# Reading a minibinder's interface with FlgB

The surface this binder covers is almost entirely helical, and it mixes hydrophobic side chains with polar and charged ones. It belongs to FlgB, a flagellar basal body rod protein from a Deltaproteobacteria bacterium.

Target sequence: MRIFGPVIQGLGQALDLYQTRHRVLAENIANAETPGYRARDLDFGSALQRAFDGGVESGAADDAQPVVDTHAAVKVDGNSVDIDTEMARLSQNALKIVALSQIIAKKYAGLRAVITDGRS

Starting binder, 92 residues in three helices: SNRPVYLAVVPATRPILKVAVAQYDDLAKNSGDPKKYKKKAKKAKKDIKQVKEYKKEVIALLDEADSADDEEKKKIRKKLIKIVIKLLALPN

Modelled complex:
């Protein structure tokens, strides 16, 4: 356990989860016209809980598995991707990544003199 | 001290929810499924109100922690982390 407290480790894992989610949402969008494809997302609540309970040793971000979004309507070709929904989710997720990255960066900048010479 | 981290997550969430409201209001007007997106916009608006209540709770918990012994600080930290998790999950 370095000089990072449990909450900052949890935020780091949450950032990894948002980045994994970004890839899952991008895959949904890439498959919006693929017959039989079902939209997926992360079970974010339980994954976040594990990230804050176990942190680095749990590998919560690595263990997060996409699950089929059972609330998504299935089209005639078996595809369940609603492109408008996925694009909105992707945009919101990108904003979360930026916001959380800034919070984490500000915390590390306060530790700069102890660890590395970098931007304050 | 992690006080600035807890306090930063609260104001970071609200602008994202406002973007979500604007996106879903637009989709309710311009998509083939207005009922779906009206529900999502309503949910995001409710979440903005809930974030205000989480802010009050975070401030109260941080104030309580200032005079708490080490064992009670641990309990307060667990409560703060639960709120952070809820904030990080929004919008959902």
């Amino acid at each position: 356990m370095r000089i990072f407290g449990p909450v900052i480790q949890g935020l780091g894992q949450a950032l990894d989860l948002y980045q994994t989610r970004h890839r899952v949402l991008a895959e949904n969008i890439a498959n919006a016209e693929t017959p039989g494809y079902r939209a997926r997302d992360l079970d974010f609540g339980s994954a976040l809980q594990r990230a804050f309970d176990g942190g680095v040793e749990s590998g919560a971000a690595d263990d997060a598995q996409p699950v089929v979004d059972t609330h998504a309507a299935v089209k005639v070709d078996g595809n369940s991707v609603d492109i408008d929904t996925e694009m909105a989710r992707l945009s919101q997720n990108a904003l979360k990544i930026v916001a959380l990255s800034q919070i984490i960066a500000k915390k590390y900048a306060g530790l700069r003199a102890v660890i590395t010479d970098g931007r304050s | 001290s992690n006080r600035p981290v807890y306090l930063a997550v609260v104001p970071a969430t609200r602008p994202i929810l406002k973007v979500a409201v604007a996106q879903y209001d637009d989709l309710a007007k311009n998509s083939g499924d207005p009922k779906k997106y009206k529900k999502k916009a309503k949910k995001a608006k409710k979440d903005i109100k809930q974030v205000k209540e989480y802010k009050k709770e975070v401030i109260a918990l941080l104030d309580e922690a200032d005079s708490a012994d080490d064992e009670e600080k641990k309990k307060i930290r667990k409560k703060l982390i639960k709120i952070v998790i809820k904030l990080l999950a929004l919008p959902n």

All structures and binding outcomes here come from computation, not measurement. Each mutant is made from the reference, meaning the best design so far, and compared with it. Every mutation is in the binder.

## 1. V5A

Is the V5A mutant predicted to bind worse than the reference? Yes, far worse. In the reference, binder V5 in helix 1 rests against target K107. With alanine there, no reliable complex emerges. Losing two methyl groups probably removes packing that steadies this end of the helix.

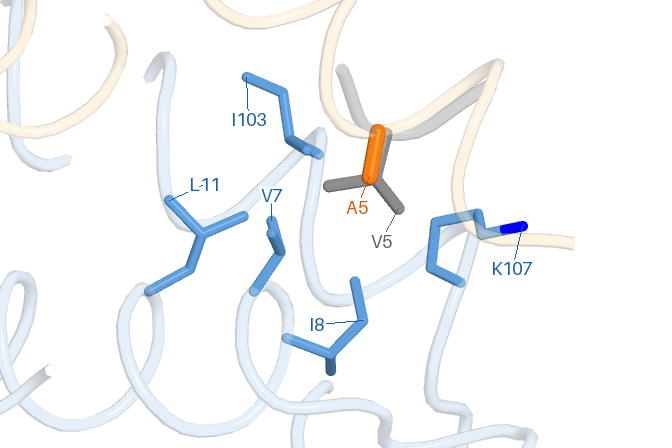
V5A near target V7, I8, L11, I103 and K107, with the old side chain gray, the new one orange and target residues blue. Each close-up shows one of several predicted models, with close polar atoms joined by dashes; the discussion ignores those that don't recur across predictions.

## 2. Y37N and L88D

With Y37N and L88D, would the binder be expected to hold the target more firmly? No, far less firmly. Binder Y37 in helix 2 hydrogen-bonds to target D82 and T85, while binder L88 in helix 3 nestles among target L11, Y18, L48 and F52. The mutant has no dependable placement. Asparagine may be too short, and burying aspartate in a hydrophobic patch is usually costly, but the two effects cannot be separated.

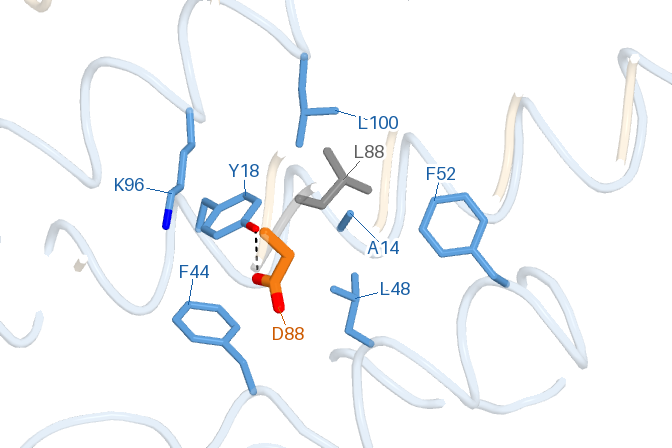
L88D among target A14, Y18, F44, L48, F52, K96 and L100.

## 3. S1F and A20H

Does the S1F and A20H mutant outperform the reference in predicted binding? No, it falls far short. The backbone of binder S1 hydrogen-bonds to target K107, and binder A20 in helix 1 lies against target Q92. The mutant's position on the target is uncertain. Both mutations add bulky rings, and either might crowd the interface.

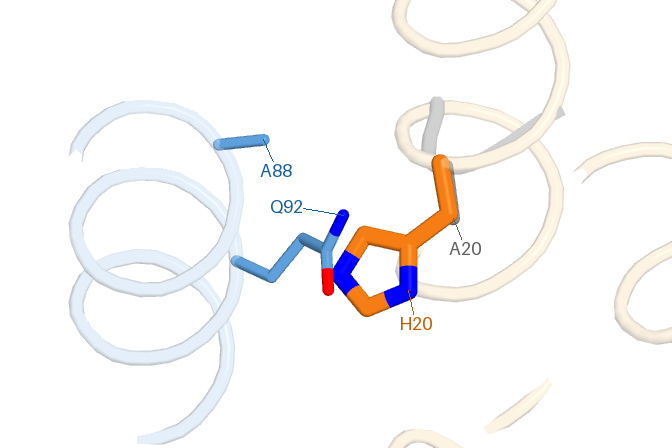
A20H beside target A88 and Q92, with the mutant overlaid on the reference's pose.

## 4. Y54L

Does Y54L bring about stronger predicted binding? Yes, stronger binding results. Binder position 54, in helix 2, makes no lasting target contact as either tyrosine or leucine, so contacts do not explain the gain. Leucine favors helices and may help the binder's own fold. Y54L joins the reference.

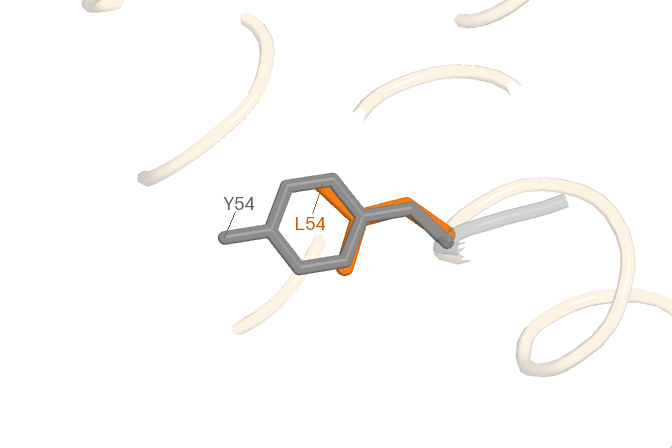
Y54L, with no target residue near enough to draw.

## 5. D26F and R77E

Is the D26F and R77E mutant a worse binder in the model? No, it is better. Binder position 26 in helix 1 has no stable target contact before or after. In helix 3, binder R77 leans on target I3, whereas E77 only grazes target V7. Elsewhere, binder I16 gains target Q92 and binder N2 loses target F4. These small shifts offer no clear explanation, and neither mutation is tested alone. Both are carried forward.

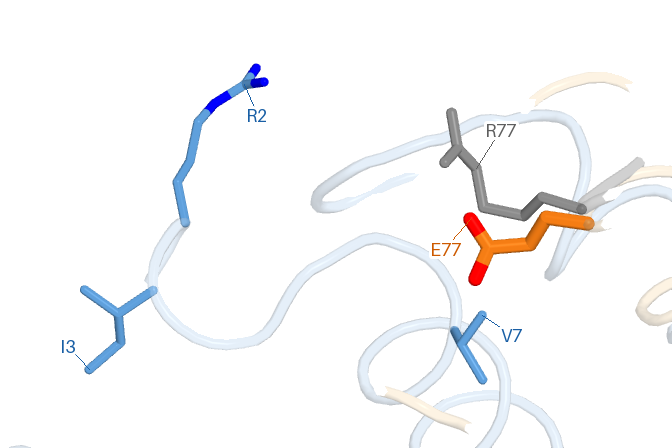
R77E near target R2, I3 and V7.

## 6. Y24F and P91E

Would Y24F and P91E give the binder a firmer predicted grip? No, a far looser one. Binder F24 in helix 1 still touches target A88 but lacks the hydroxyl with which tyrosine hydrogen-bonds to target Q92. In the binder's tail, E91 forms a salt bridge with target K96, giving up proline's backbone hydrogen bond to that lysine and its packing on target Q92. Binder I16 also loses that glutamine, while binder V5 gains target I8. Weakened contact around target Q92 is a plausible cause, and the new salt bridge does not rescue the pair.

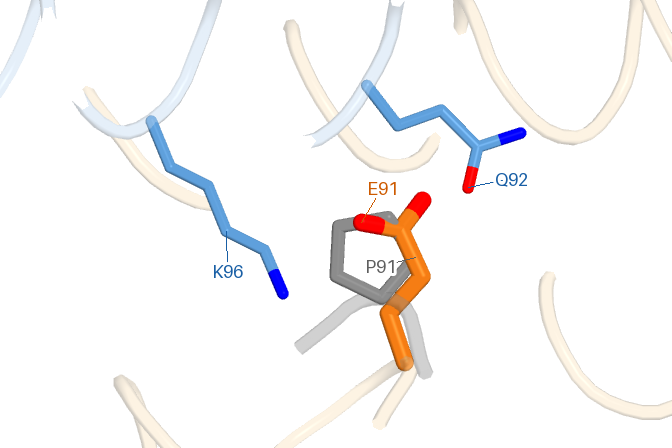
P91E beside target Q92 and K96.

## 7. A8G and P11D

Does the A8G and P11D mutant outperform the reference in modelled binding? Yes, it does. Both sites are in helix 1. Binder A8 packs against target I103, which glycine hardly reaches, and position 11 has no lasting contact either way. Binder V5 gains target I8 and I103, and binder V9 gains target L11, although binder I16 loses target Q92 and binder P91 loses its backbone bond to target K96. Removing a methyl group or a rigid proline may let the helix settle closer. Both mutations enter the reference.

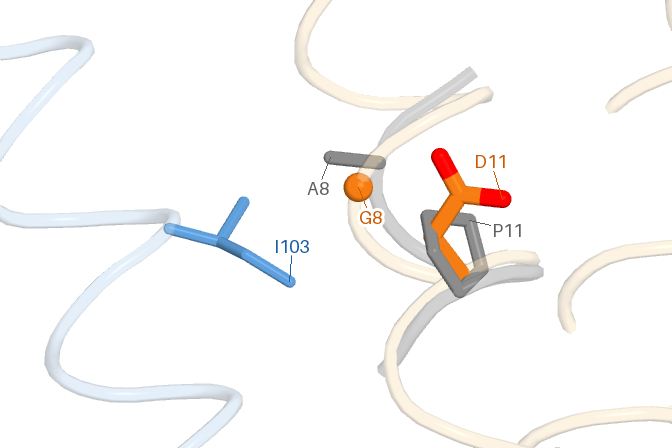
A8G and P11D, with target I103.

## 8. I81Q

Does I81Q strengthen predicted binding? No, binding roughly matches the reference, which stays. Binder I81 in helix 3 touches target P6 and F52, and glutamine keeps only F52. Binder V5 also loses target I8 and I103. Glutamine's methylene groups may provide enough packing at this site.

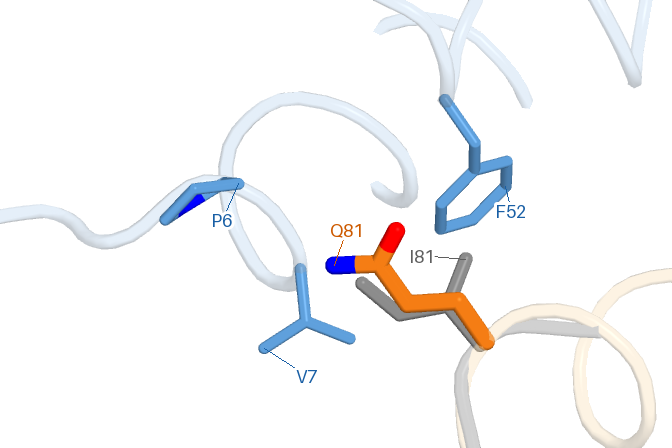
I81Q near target P6, V7 and F52.

## 9. V84L

Is the V84L mutant expected to bind worse? No, it is about equivalent and is not kept. Either side chain at this helix 3 position sits against target F52. Binder E77 gains packing on target V7, and binder P91 recovers its backbone bond to target K96. Meanwhile, binder V5 loses target V7 and I8, and binder V9 loses target L11. The larger side chain seems to redistribute contacts without net benefit.

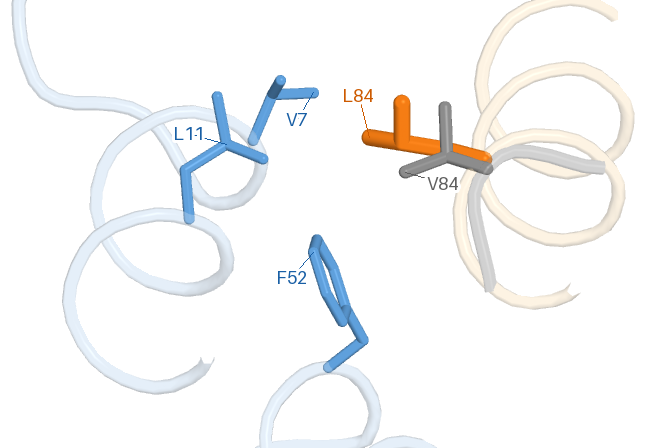
V84L near target V7, L11 and F52.

## 10. P91D

With P91D, would the modelled binder hold on more firmly? No, about as firmly as before, so the reference stands. Binder P91 rests on target Q92, while aspartate only brushes target Q92 and K96. Binder N92 picks up target F44 and a hydrogen bond to target K96, but binder I85 loses target Q49 and binder L88 loses target L11 and Y18. Gains in the tail may offset losses in helix 3.

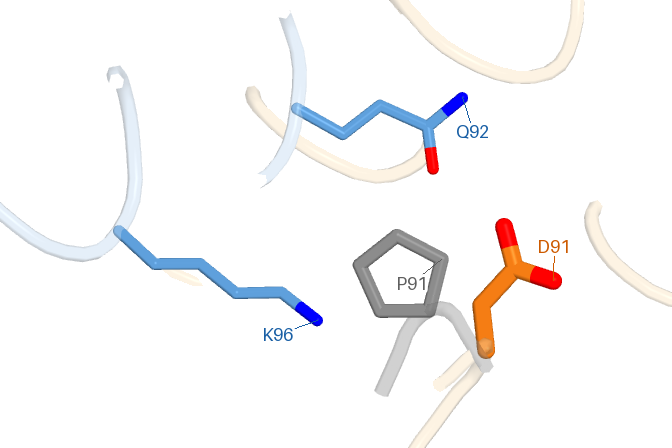
P91D beside target Q92 and K96.

## 11. V5T and P91K

Does the V5T and P91K mutant outperform the reference in predicted binding? No, it underperforms badly. In the reference, binder V5 touches target V7, I8, I103 and K107, and binder P91 touches target Q92. The mutant yields no trustworthy complex. Threonine brings a hydroxyl into hydrophobic surroundings, and lysine brings positive charge near target K96. Either could be responsible, though V5A already shows that position 5 is sensitive.

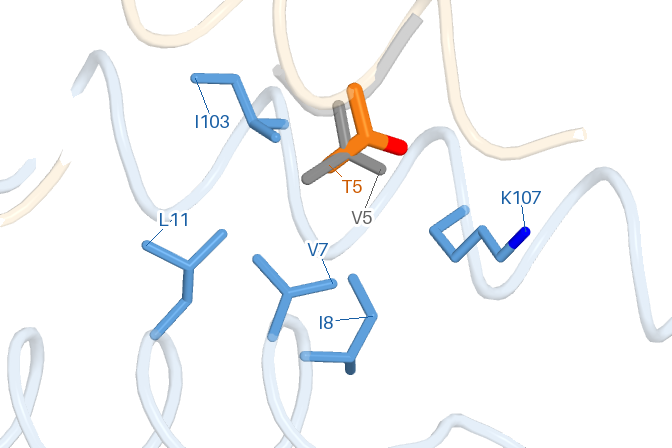
V5T near target V7, I8, L11, I103 and K107, with the mutant overlaid on the reference's pose.

## 12. L27I and Y37H

Do L27I and Y37H bring about stronger computed binding? No, it is much the same, and neither is retained. Binder I27 in helix 1 packs against target D84 as leucine does. Binder H37 keeps a hydrogen bond to target T85's side chain but loses tyrosine's bonds to its backbone and to target D82. New contacts may compensate: binder S31 hydrogen-bonds to target D84, binder Y24 packs on target Q92, and binder K40 meets target T85.

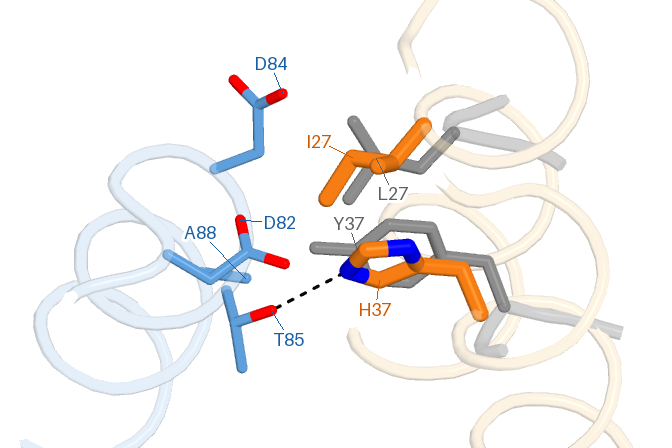
Y37H and L27I near target D82, D84, T85 and A88.

## 13. V5I and G8E

Is the V5I and G8E mutant worse at binding in the prediction? No, it is comparable, leaving the reference unchanged. Binder I5 keeps target V7 and K107 but loses target I8 and I103. Binder E8 reaches target I103 and forms a salt bridge with target K106, which may balance those losses. Unlike alanine or threonine, isoleucine preserves a branched, fully hydrophobic side chain at position 5.

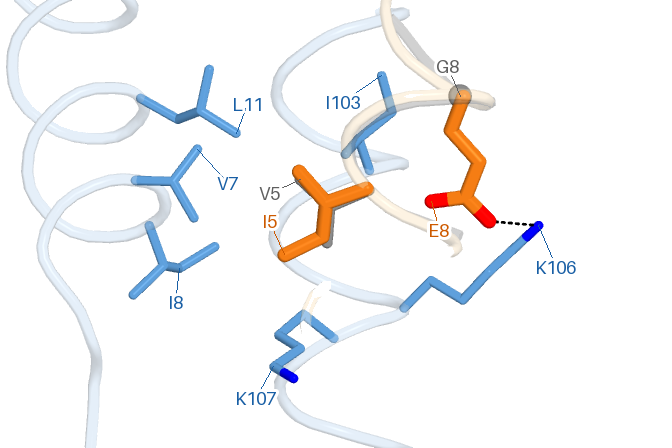
V5I and G8E near target V7, I8, L11, I103, K106 and K107.

## 14. A89S

Would A89S be expected to tighten the binder's hold? No, it is about as firm as before, and alanine stays. Binder A89, at the end of helix 3, only skims target Y18, L48 and K96, and serine skims the last two. With so little contact, an added hydroxyl probably matters little.

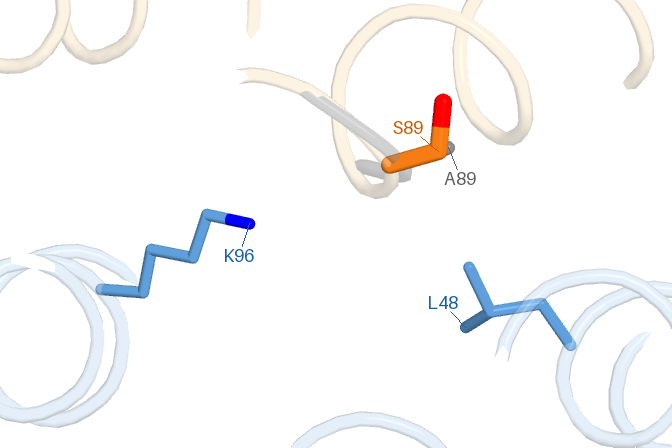
A89S near target L48 and K96.

## 15. K40E and A89R

Does the K40E and A89R mutant outperform the reference in modelled binding? No, they perform alike, and the reference remains. Binder K40 in helix 2 lies near the like charge of target R89. Glutamate removes that pairing but forms no lasting contact. Binder R89 lightly touches target Y18, F44, G45 and L48, while binder L88 loses packing on target Y18 and binder P91 loses target Q92. Any relief of repulsion may be small or cancelled by these losses.

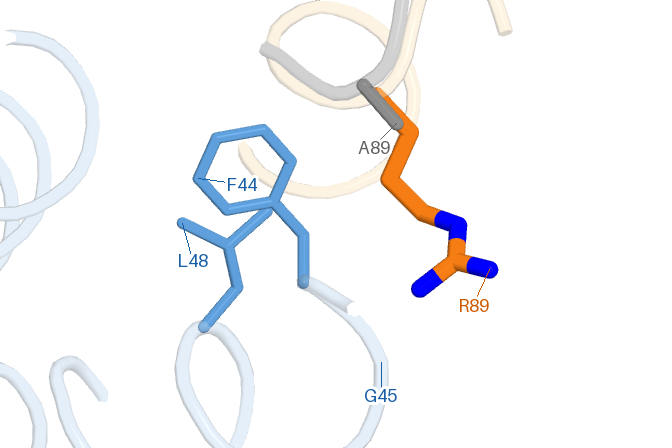
A89R near target F44, G45 and L48.

## 16. G8I

Does G8I lead to stronger predicted binding? No, binding weakens, so glycine stays. Isoleucine in helix 1 packs against target I103, which binder G8 scarcely touches, so the added contact does not explain the loss. Its rigid, branched shape may hinder the helix's approach. Size alone seems insufficient as a reason, since flexible glutamate is tolerated here alongside V5I.

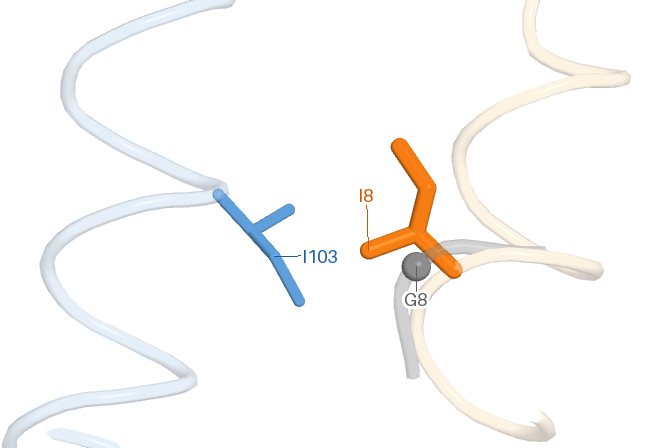
G8I beside target I103.

## 17. P91S

Is the P91S mutant predicted to bind worse? No, it is roughly equivalent and is not adopted. Binder S91 trades proline's packing on target Q92 for a hydrogen bond to target K96. Binder N92 also bonds to that lysine and touches target F44. However, binder L90 loses its backbone bond to target K96, and binder L88 loses packing on target L11 and Y18. As with P91D, the tail appears to exchange one set of contacts for another.

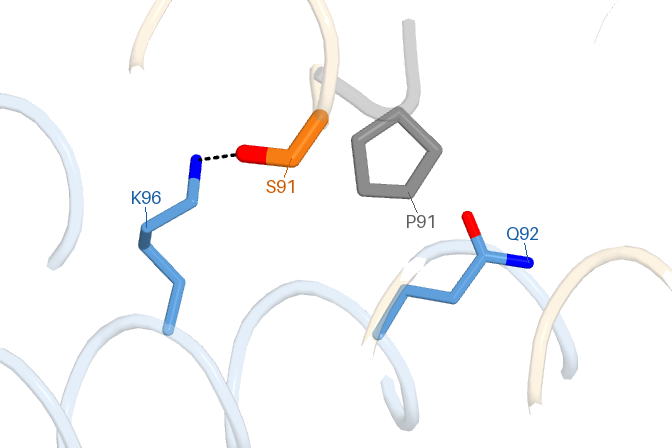
P91S beside target Q92 and K96.

## The resulting design

The best design is mutant 7, carrying A8G, P11D, D26F, Y54L and R77E. Its complex is modelled with confidence, and it is predicted to bind far better than the start.

Final binder sequence: SNRPVYLGVVDATRPILKVAVAQYDFLAKNSGDPKKYKKKAKKAKKDIKQVKELKKEVIALLDEADSADDEEKKKIEKKLIKIVIKLLALPN

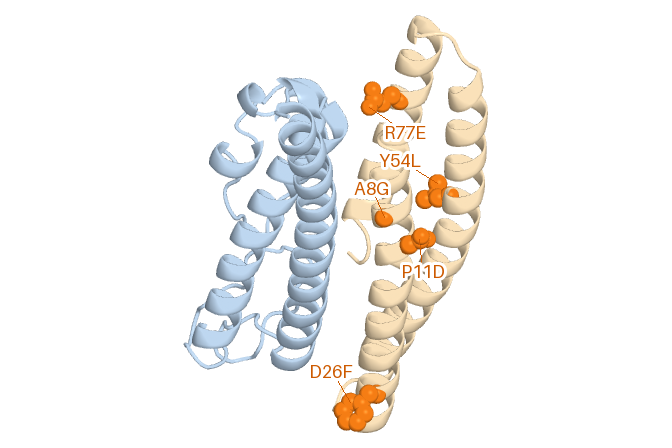
The final complex, with the target pale blue, the binder pale orange and side chains that differ from the start as orange spheres.

## What FlgB wants from a binder

The predictions favor a branched hydrophobic side chain at binder position 5, facing target V7, I8, I103 and K107. Nearby position 8 does best as glycine, a choice that arrives together with P11D. Binder L88 fills the patch formed by target L11, Y18, L48, F52 and L100, with binder I81, V84 and I85 also covering target F52. Positions 81 and 84 allow some variation.

The polar side of the modelled interface relies on hydrogen-bonding groups. Binder Q23 meets target S91 and Q92, binder Y24 meets target Q92, and binder K36 and Y37 meet target D82 and T85. Backbone groups near the binder's two ends engage target K107 and K96. Binder positions 89 and 91 accept some substitutions without benefit. Positions with no lasting contact also deserve attention, as Y54L shows.

The predictions argue against alanine at binder position 5 and isoleucine at position 8. On weaker evidence from paired mutations, they also discourage a polar residue at 5, a charge at 88, a bulky ring at 20 and removal of the hydroxyl at 24.